# Mutating a minibinder against a glyoxalase-family protein

A tryptophan sits on one of the strands that form the binding site of the target, a glyoxalase/bleomycin resistance protein/dioxygenase. The binder is a 64-residue minibinder that presents two helices to this site. All structures and binding effects here come from computation, not from experiment.

Target sequence: MGVRVAQRFVAVDDHERALAFYRDVLGLEVRQDHTFEGLRWVALGSSGQPDADIVLQSLVVYPETSPADQQALAELLAKGLLPGLVFRTEDCDATFAHLRAGGATVVQEPTDQPWGVRDCAFRDPAGNALRFSQFRRPRGDTSDGGGSAEPHFHNHRPLQDGTDDRSQEPD

Starting binder: MTKEERIAELERKLERLKAMYDDYVERVLAEGSDSVEYDIESMGQFYQLVKARIEARIARVLAE

Each round mutates the reference, the best design so far. Residues belong to the binder unless assigned to the target.

## Round 1: methionine 20 to glutamine, arginine 53 to tyrosine

With these mutations, the binder is expected to bind more tightly. On helix 1, Gln20 keeps methionine's contact with target Phe36 and adds a hydrogen bond to the backbone of target Thr35. On helix 2, Tyr53 trades arginine's backbone hydrogen bonds for packing against target Leu39, Val60 and Val61, a greasy patch that plausibly suits a ring. Either mutation could be responsible, and both enter the reference.

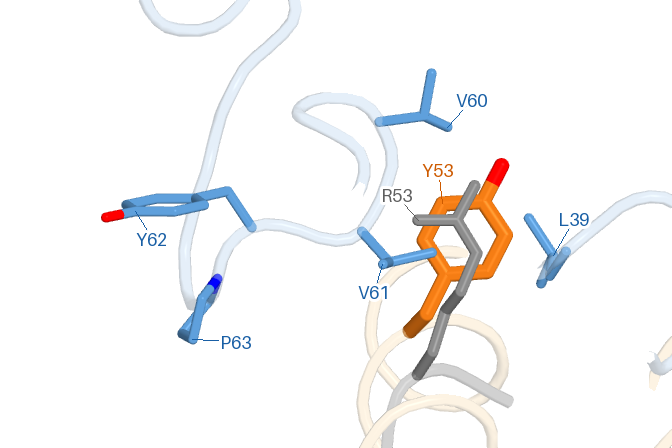
Arginine 53 to tyrosine near target Leu39, Val60 and Val61, with the old side chain gray, the new one orange and target residues blue. Only one of the repeated predictions is pictured each time, with dashes for its possible hydrogen bonds; the text follows the consensus of the predictions, so the two can differ.

## Round 2: glutamine 20 to methionine, tyrosine 38 to arginine

For this binder, the pair is predicted to be roughly binding-neutral. Met20 gives up glutamine's hydrogen bond and packing. On helix 2, Tyr38 lies against target Arg31, Gln32 and Asp53. Arginine instead forms a salt bridge with that aspartate, but brings its positive charge near target Arg31. Gains and losses may cancel, and the reference stands.

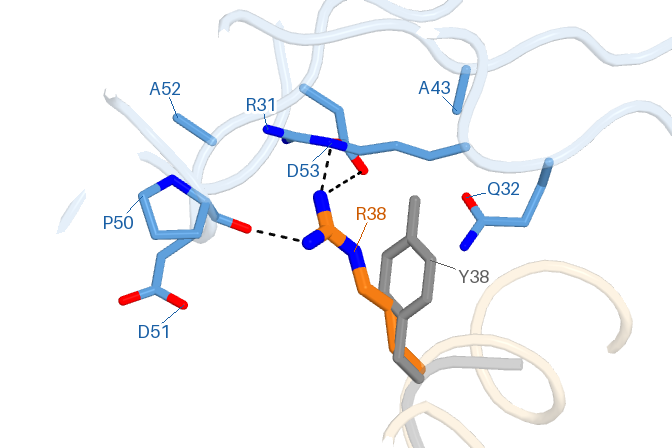
Tyrosine 38 to arginine near target Arg31, Pro50 and Asp53.

## Round 3: arginine 16 to tyrosine, leucine 49 to isoleucine

The predicted outcome is a loss of affinity. Tyr16, on helix 1, still touches target Phe36 but cannot keep arginine's salt bridge to target Glu37. Ile49, on helix 2, holds target Trp41 and Val61 while losing Gln57 and Pro63. Either loss could matter.

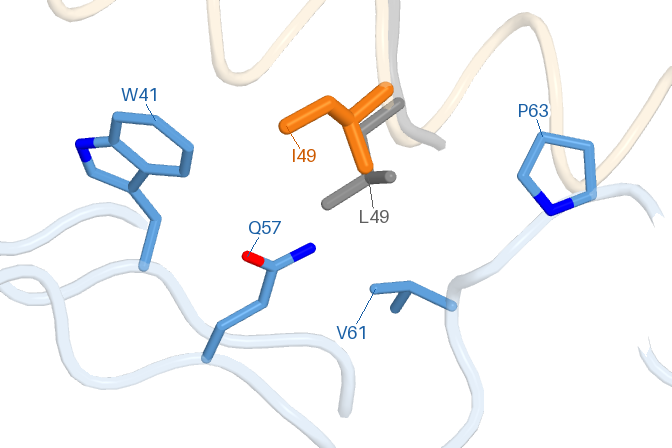
Leucine 49 to isoleucine near target Trp41, Gln57, Val61 and Pro63.

## Round 4: arginine 16 to asparagine, serine 42 to asparagine, arginine 60 to valine

In summary, these mutations are a predicted setback. Neutral Asn16 forfeits the salt bridge to target Glu37. On helix 2, Asn42 keeps serine's hydrogen bond to target Trp41 but not the one to His34, and Val60 loses arginine's contact with target Pro67.

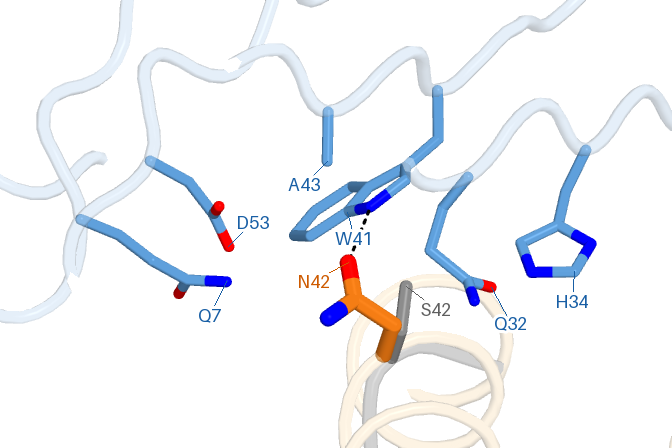
Serine 42 to asparagine near target Gln32, His34 and Trp41.

## Round 5: glutamine 20 to leucine, serine 42 to asparagine

Given these mutations, the variant is expected to roughly equal the reference, which stays. Leu20 packs against target Phe36 without glutamine's hydrogen bond, and Asn42 again drops the bond to target His34. Asparagine seems tolerable here, suggesting that round 4 suffers from its other mutations.

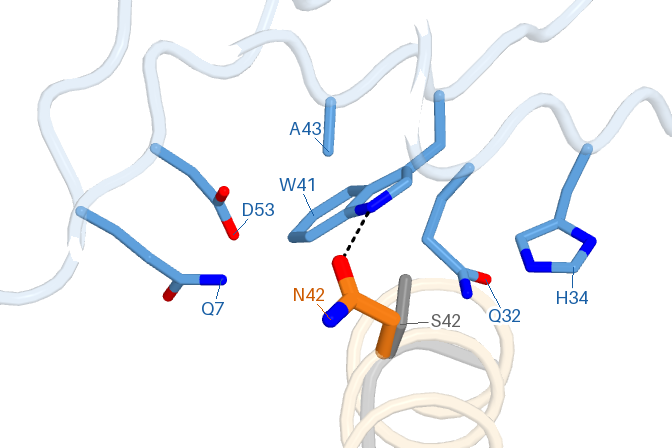
Serine 42 to asparagine beside target Gln32, His34 and Trp41.

## Round 6: tyrosine 38 to phenylalanine, phenylalanine 46 to leucine

For binding to the target, this pair is predicted to be very harmful. No reliable pose emerges, so explanations rest on the old contacts. Phe38 lacks the hydroxyl that bonds to target Asp53. Phe46, in the middle of helix 2, nestles among target His34, Thr35, Phe36, Leu39, Arg40 and Trp41, a pocket leucine may underfill.

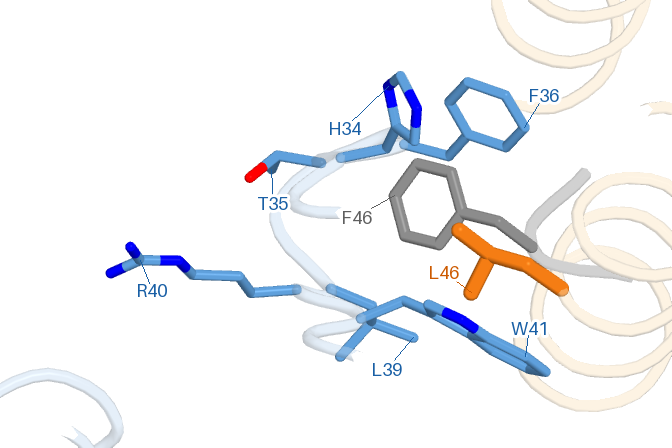
Phenylalanine 46 to leucine among target His34, Phe36, Leu39 and Trp41.

## Round 7: tyrosine 38 to glutamine, isoleucine 54 to asparagine, arginine 60 to lysine

With these mutations, the binder is expected to bind far less tightly, and its placement is uncertain. Gln38 removes the ring lying against target Arg31 and Gln32, and Lys60 shortens the side chain touching target Pro67. Ile54 only grazes target Phe36, so polar asparagine might instead disturb the binder's own packing.

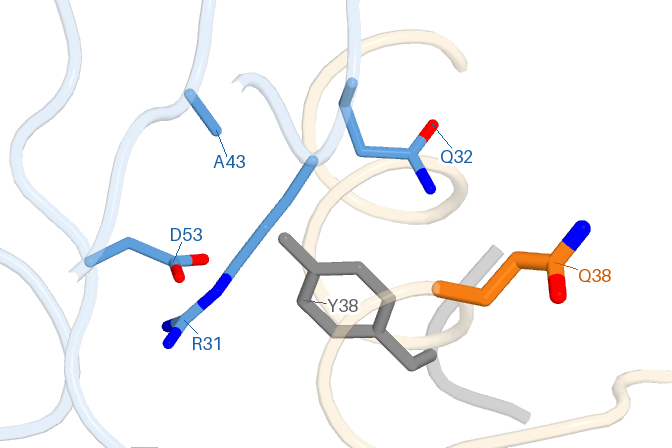
Tyrosine 38 to glutamine, laid onto the earlier design's pose, near target Arg31, Gln32 and Asp53.

## Round 8: phenylalanine 46 to tyrosine, leucine 49 to phenylalanine

For this binder, the pair is predicted to hinder binding. Tyr46 hydrogen-bonds to the backbone of target Phe36 and Leu39 but no longer packs against them. Phe49 keeps target Trp41 and reaches Phe9, leaving Gln57, Val61 and Pro63. The new contacts apparently fail to repay the lost packing.

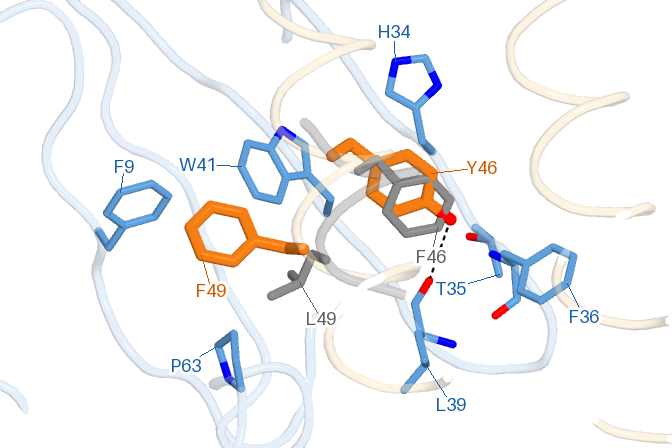
Phenylalanine 46 to tyrosine and leucine 49 to phenylalanine near target Phe9, Phe36, Leu39 and Trp41.

## Round 9: leucine 17 to tryptophan, methionine 43 to tyrosine

A loss of affinity is the predicted outcome. Trp17, on helix 1, still meets target Phe36, and Tyr43, on helix 2, still meets target His34, though Ser42 loses its bond to that histidine. The larger rings find no new partners, but the contacts do not clearly explain the decline.

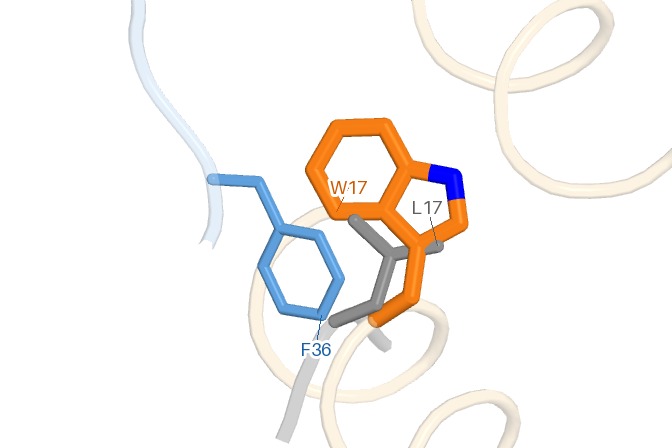
Leucine 17 to tryptophan beside target Phe36.

## Round 10: phenylalanine 46 to leucine, leucine 49 to methionine

The computed summary for this pair is a large setback. Leu46 retains only target Phe36 and Trp41 from the pocket, while Met49 exchanges target Pro63 for Phe9. Gln20 and Ser42 also lose hydrogen bonds. Round 6 shares Leu46, which makes an underfilled pocket the likelier cause.

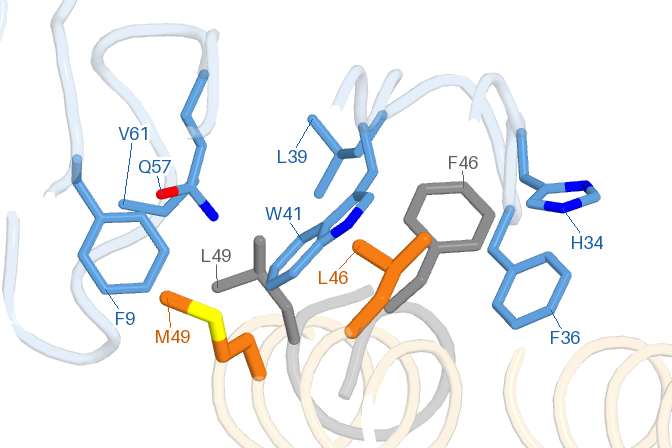
Phenylalanine 46 to leucine and leucine 49 to methionine near target Phe9, Phe36, Trp41 and Val61.

## Round 11: leucine 17 to methionine, phenylalanine 46 to valine

Given these mutations, the variant is expected to fall far short of the reference. It has no dependable pose. Met17 is a conservative replacement beside target Phe36, whereas valine is even smaller than leucine, so suspicion again falls on position 46.

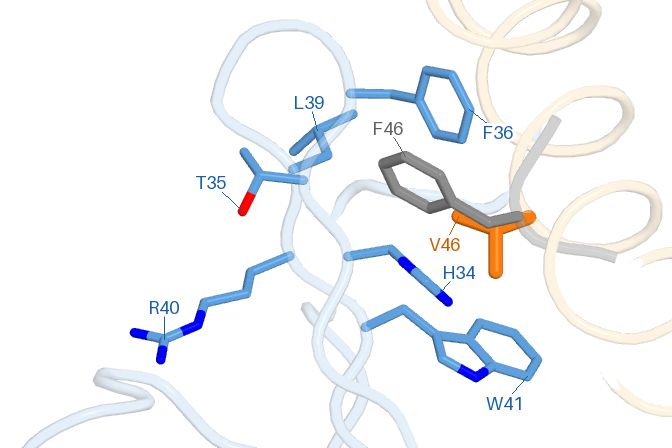
Phenylalanine 46 to valine among target His34, Phe36, Leu39 and Trp41.

## Round 12: arginine 16 to tyrosine, isoleucine 54 to leucine

For binding to the target, the pair is predicted to be harmful. Leu54, like isoleucine, just brushes target Phe36, while Tyr16 sacrifices the salt bridge to target Glu37. Together with rounds 3 and 4, this suggests that the charge pair matters.

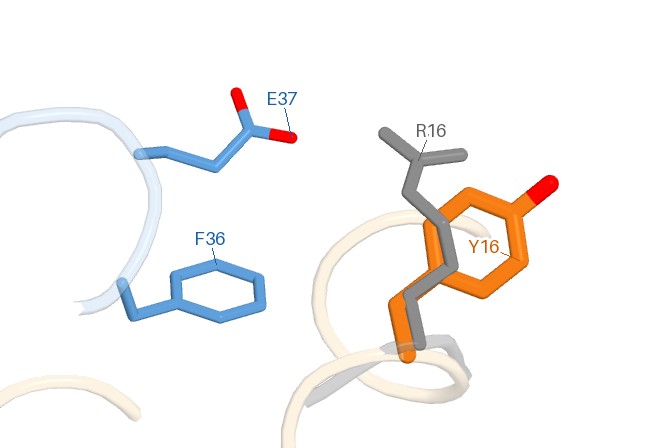
Arginine 16 to tyrosine near target Phe36 and Glu37.

## Round 13: leucine 49 to methionine, arginine 57 to glutamine

With these mutations, the binder is expected to bind more tightly. Met49 keeps target Trp41, Gln57 and Val61 but releases Pro63. Binder position 57 has no lasting target contact before or after. Arg60 gains a hydrogen bond to the backbone of target Thr65, while Lys13 loses its salt bridge to target Glu37. These shifts leave the gain largely unexplained. Both mutations join the reference.

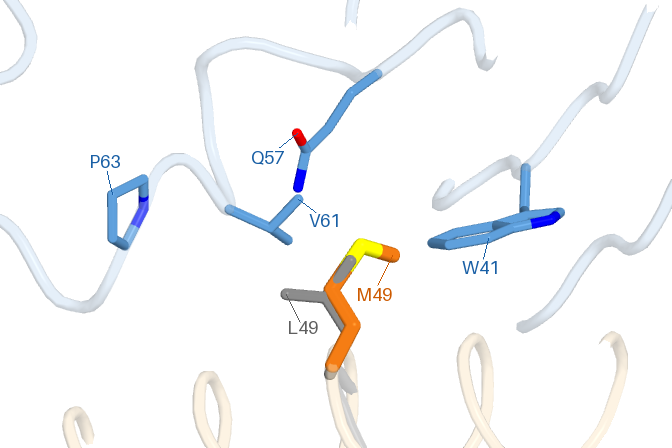
Leucine 49 to methionine near target Trp41, Gln57, Val61 and Pro63.

## Round 14: lysine 13 to isoleucine, serine 42 to aspartate, arginine 60 to histidine

For this binder, the combination is predicted to hinder binding severely. No trustworthy pose is found. Ile13 removes a positive charge beside target Glu37, and His60 replaces the arginine that reaches target Thr65. Asp42 may bury a negative charge where serine bonds to target His34 and Trp41.

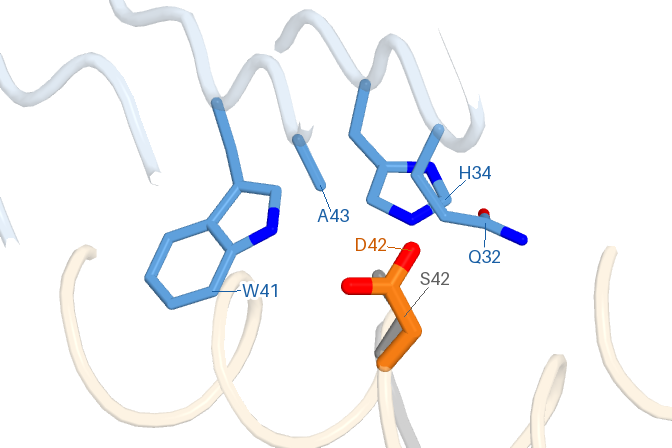
Serine 42 to aspartate, laid onto the earlier design's pose, near target Gln32, His34 and Trp41.

## Round 15: methionine 43 to phenylalanine, alanine 52 to proline, tyrosine 53 to arginine

The predicted outcome is a large loss of affinity. Phe43 still touches target His34 but loses a backbone hydrogen bond to it. Arg53 bonds to the backbone of target Val60 and Val61 in place of tyrosine's packing. Position 52 goes from no steady contact to grazing target Pro63, and its proline may distort helix 2.

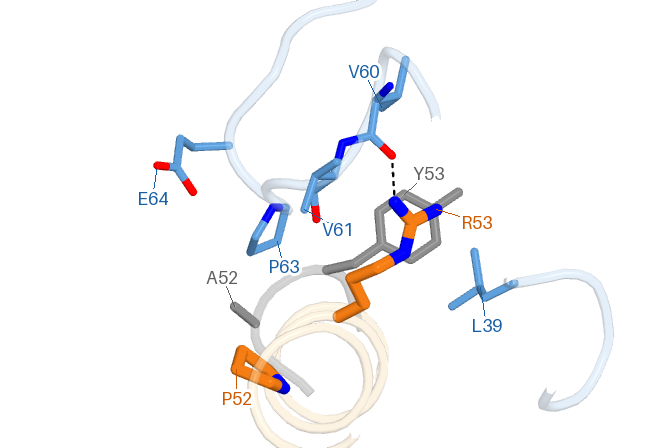
Tyrosine 53 to arginine and alanine 52 to proline near target Leu39, Val60, Val61 and Pro63.

## Round 16: tyrosine 38 to arginine, glycine 44 to arginine, leucine 62 to glutamate

In summary, these mutations are a predicted improvement. Arg38 leaves tyrosine's partners for a salt bridge with target Asp51, this time without crowding target Arg31. Ser42 gains a hydrogen bond to target Gln32. Positions 44 and 62 have no steady target contact either way, though replacing glycine could stabilize helix 2. The credit cannot be divided, and all are carried forward.

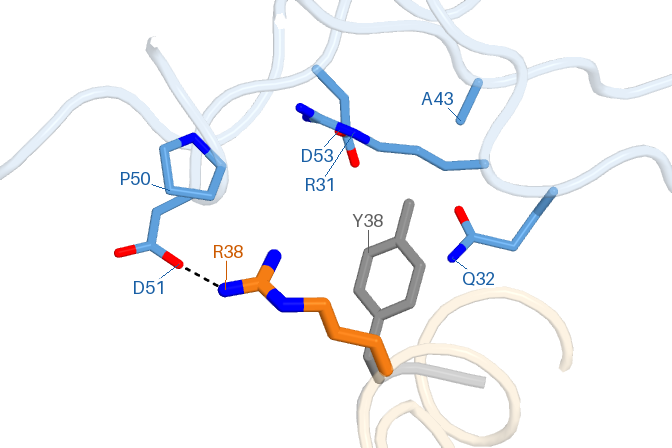
Tyrosine 38 to arginine near target Arg31, Asp51 and Asp53.

## Round 17: glutamate 4 to alanine, glutamate 26 to alanine, valine 36 to alanine

Given these mutations, the variant is expected to roughly match the reference, which stays. Positions 4 and 26 on helix 1 and 36 on helix 2 make no persistent target contact before or after, consistent with their tolerance of alanine.

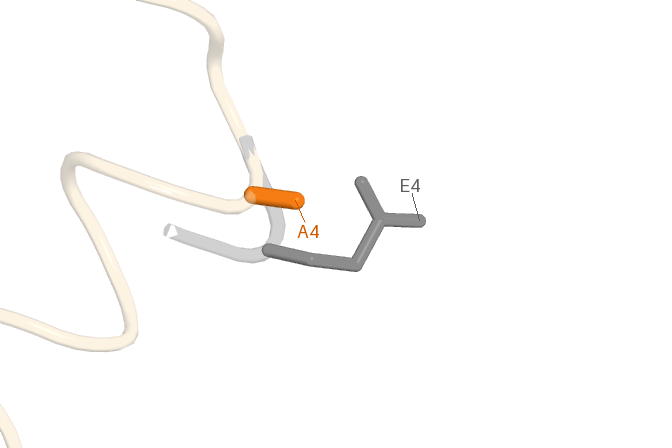
Glutamate 4 to alanine, with no target residue close enough to be drawn.

## What the target wants from a binder

The best design comes from round 16 and is predicted to bind far better than the start, with a confidently modelled interface. It carries Gln20, Arg38, Arg44, Met49, Tyr53, Gln57 and Glu62.

Final binder: MTKEERIAELERKLERLKAQYDDYVERVLAEGSDSVERDIESMRQFYQMVKAYIEAQIARVEAE

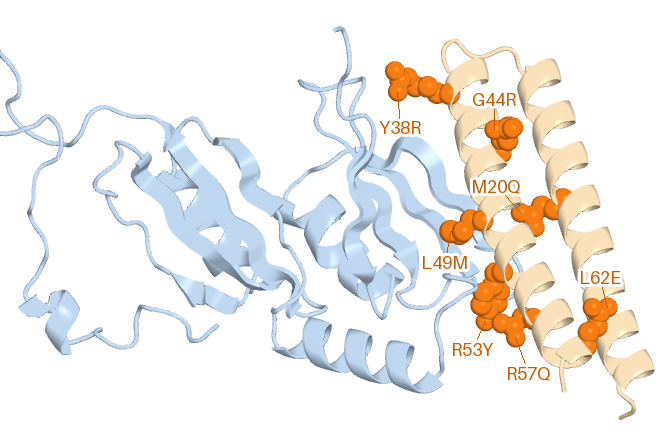
The whole final complex, with the target pale blue, the binder pale orange and side chains that differ from the start as orange spheres.

The predictions favor a hydrophobic center: phenylalanine at binder position 46, between target Phe36 and Trp41, flanked by Met49, Val50 and Tyr53, which cover target Leu39 and Val61. Leu17 and Met43 suit target Phe36 and His34.

Around this center, they favor arginine at 16 facing target Glu37, arginine at 38 facing target Asp51, and a neutral polar residue at 42. Asp39 and Gln45 hydrogen-bond to target Gln32 and Gln7, though neither is tested. Position 20 appears flexible, with glutamine supplying a hydrogen bond.

The clearest things to avoid are shrinking Phe46 and removing the charge at 16. Larger rings at 17, 43 or 49, aspartate at 42, asparagine at 54 and proline within helix 2 also accompany predicted losses, although always alongside other mutations.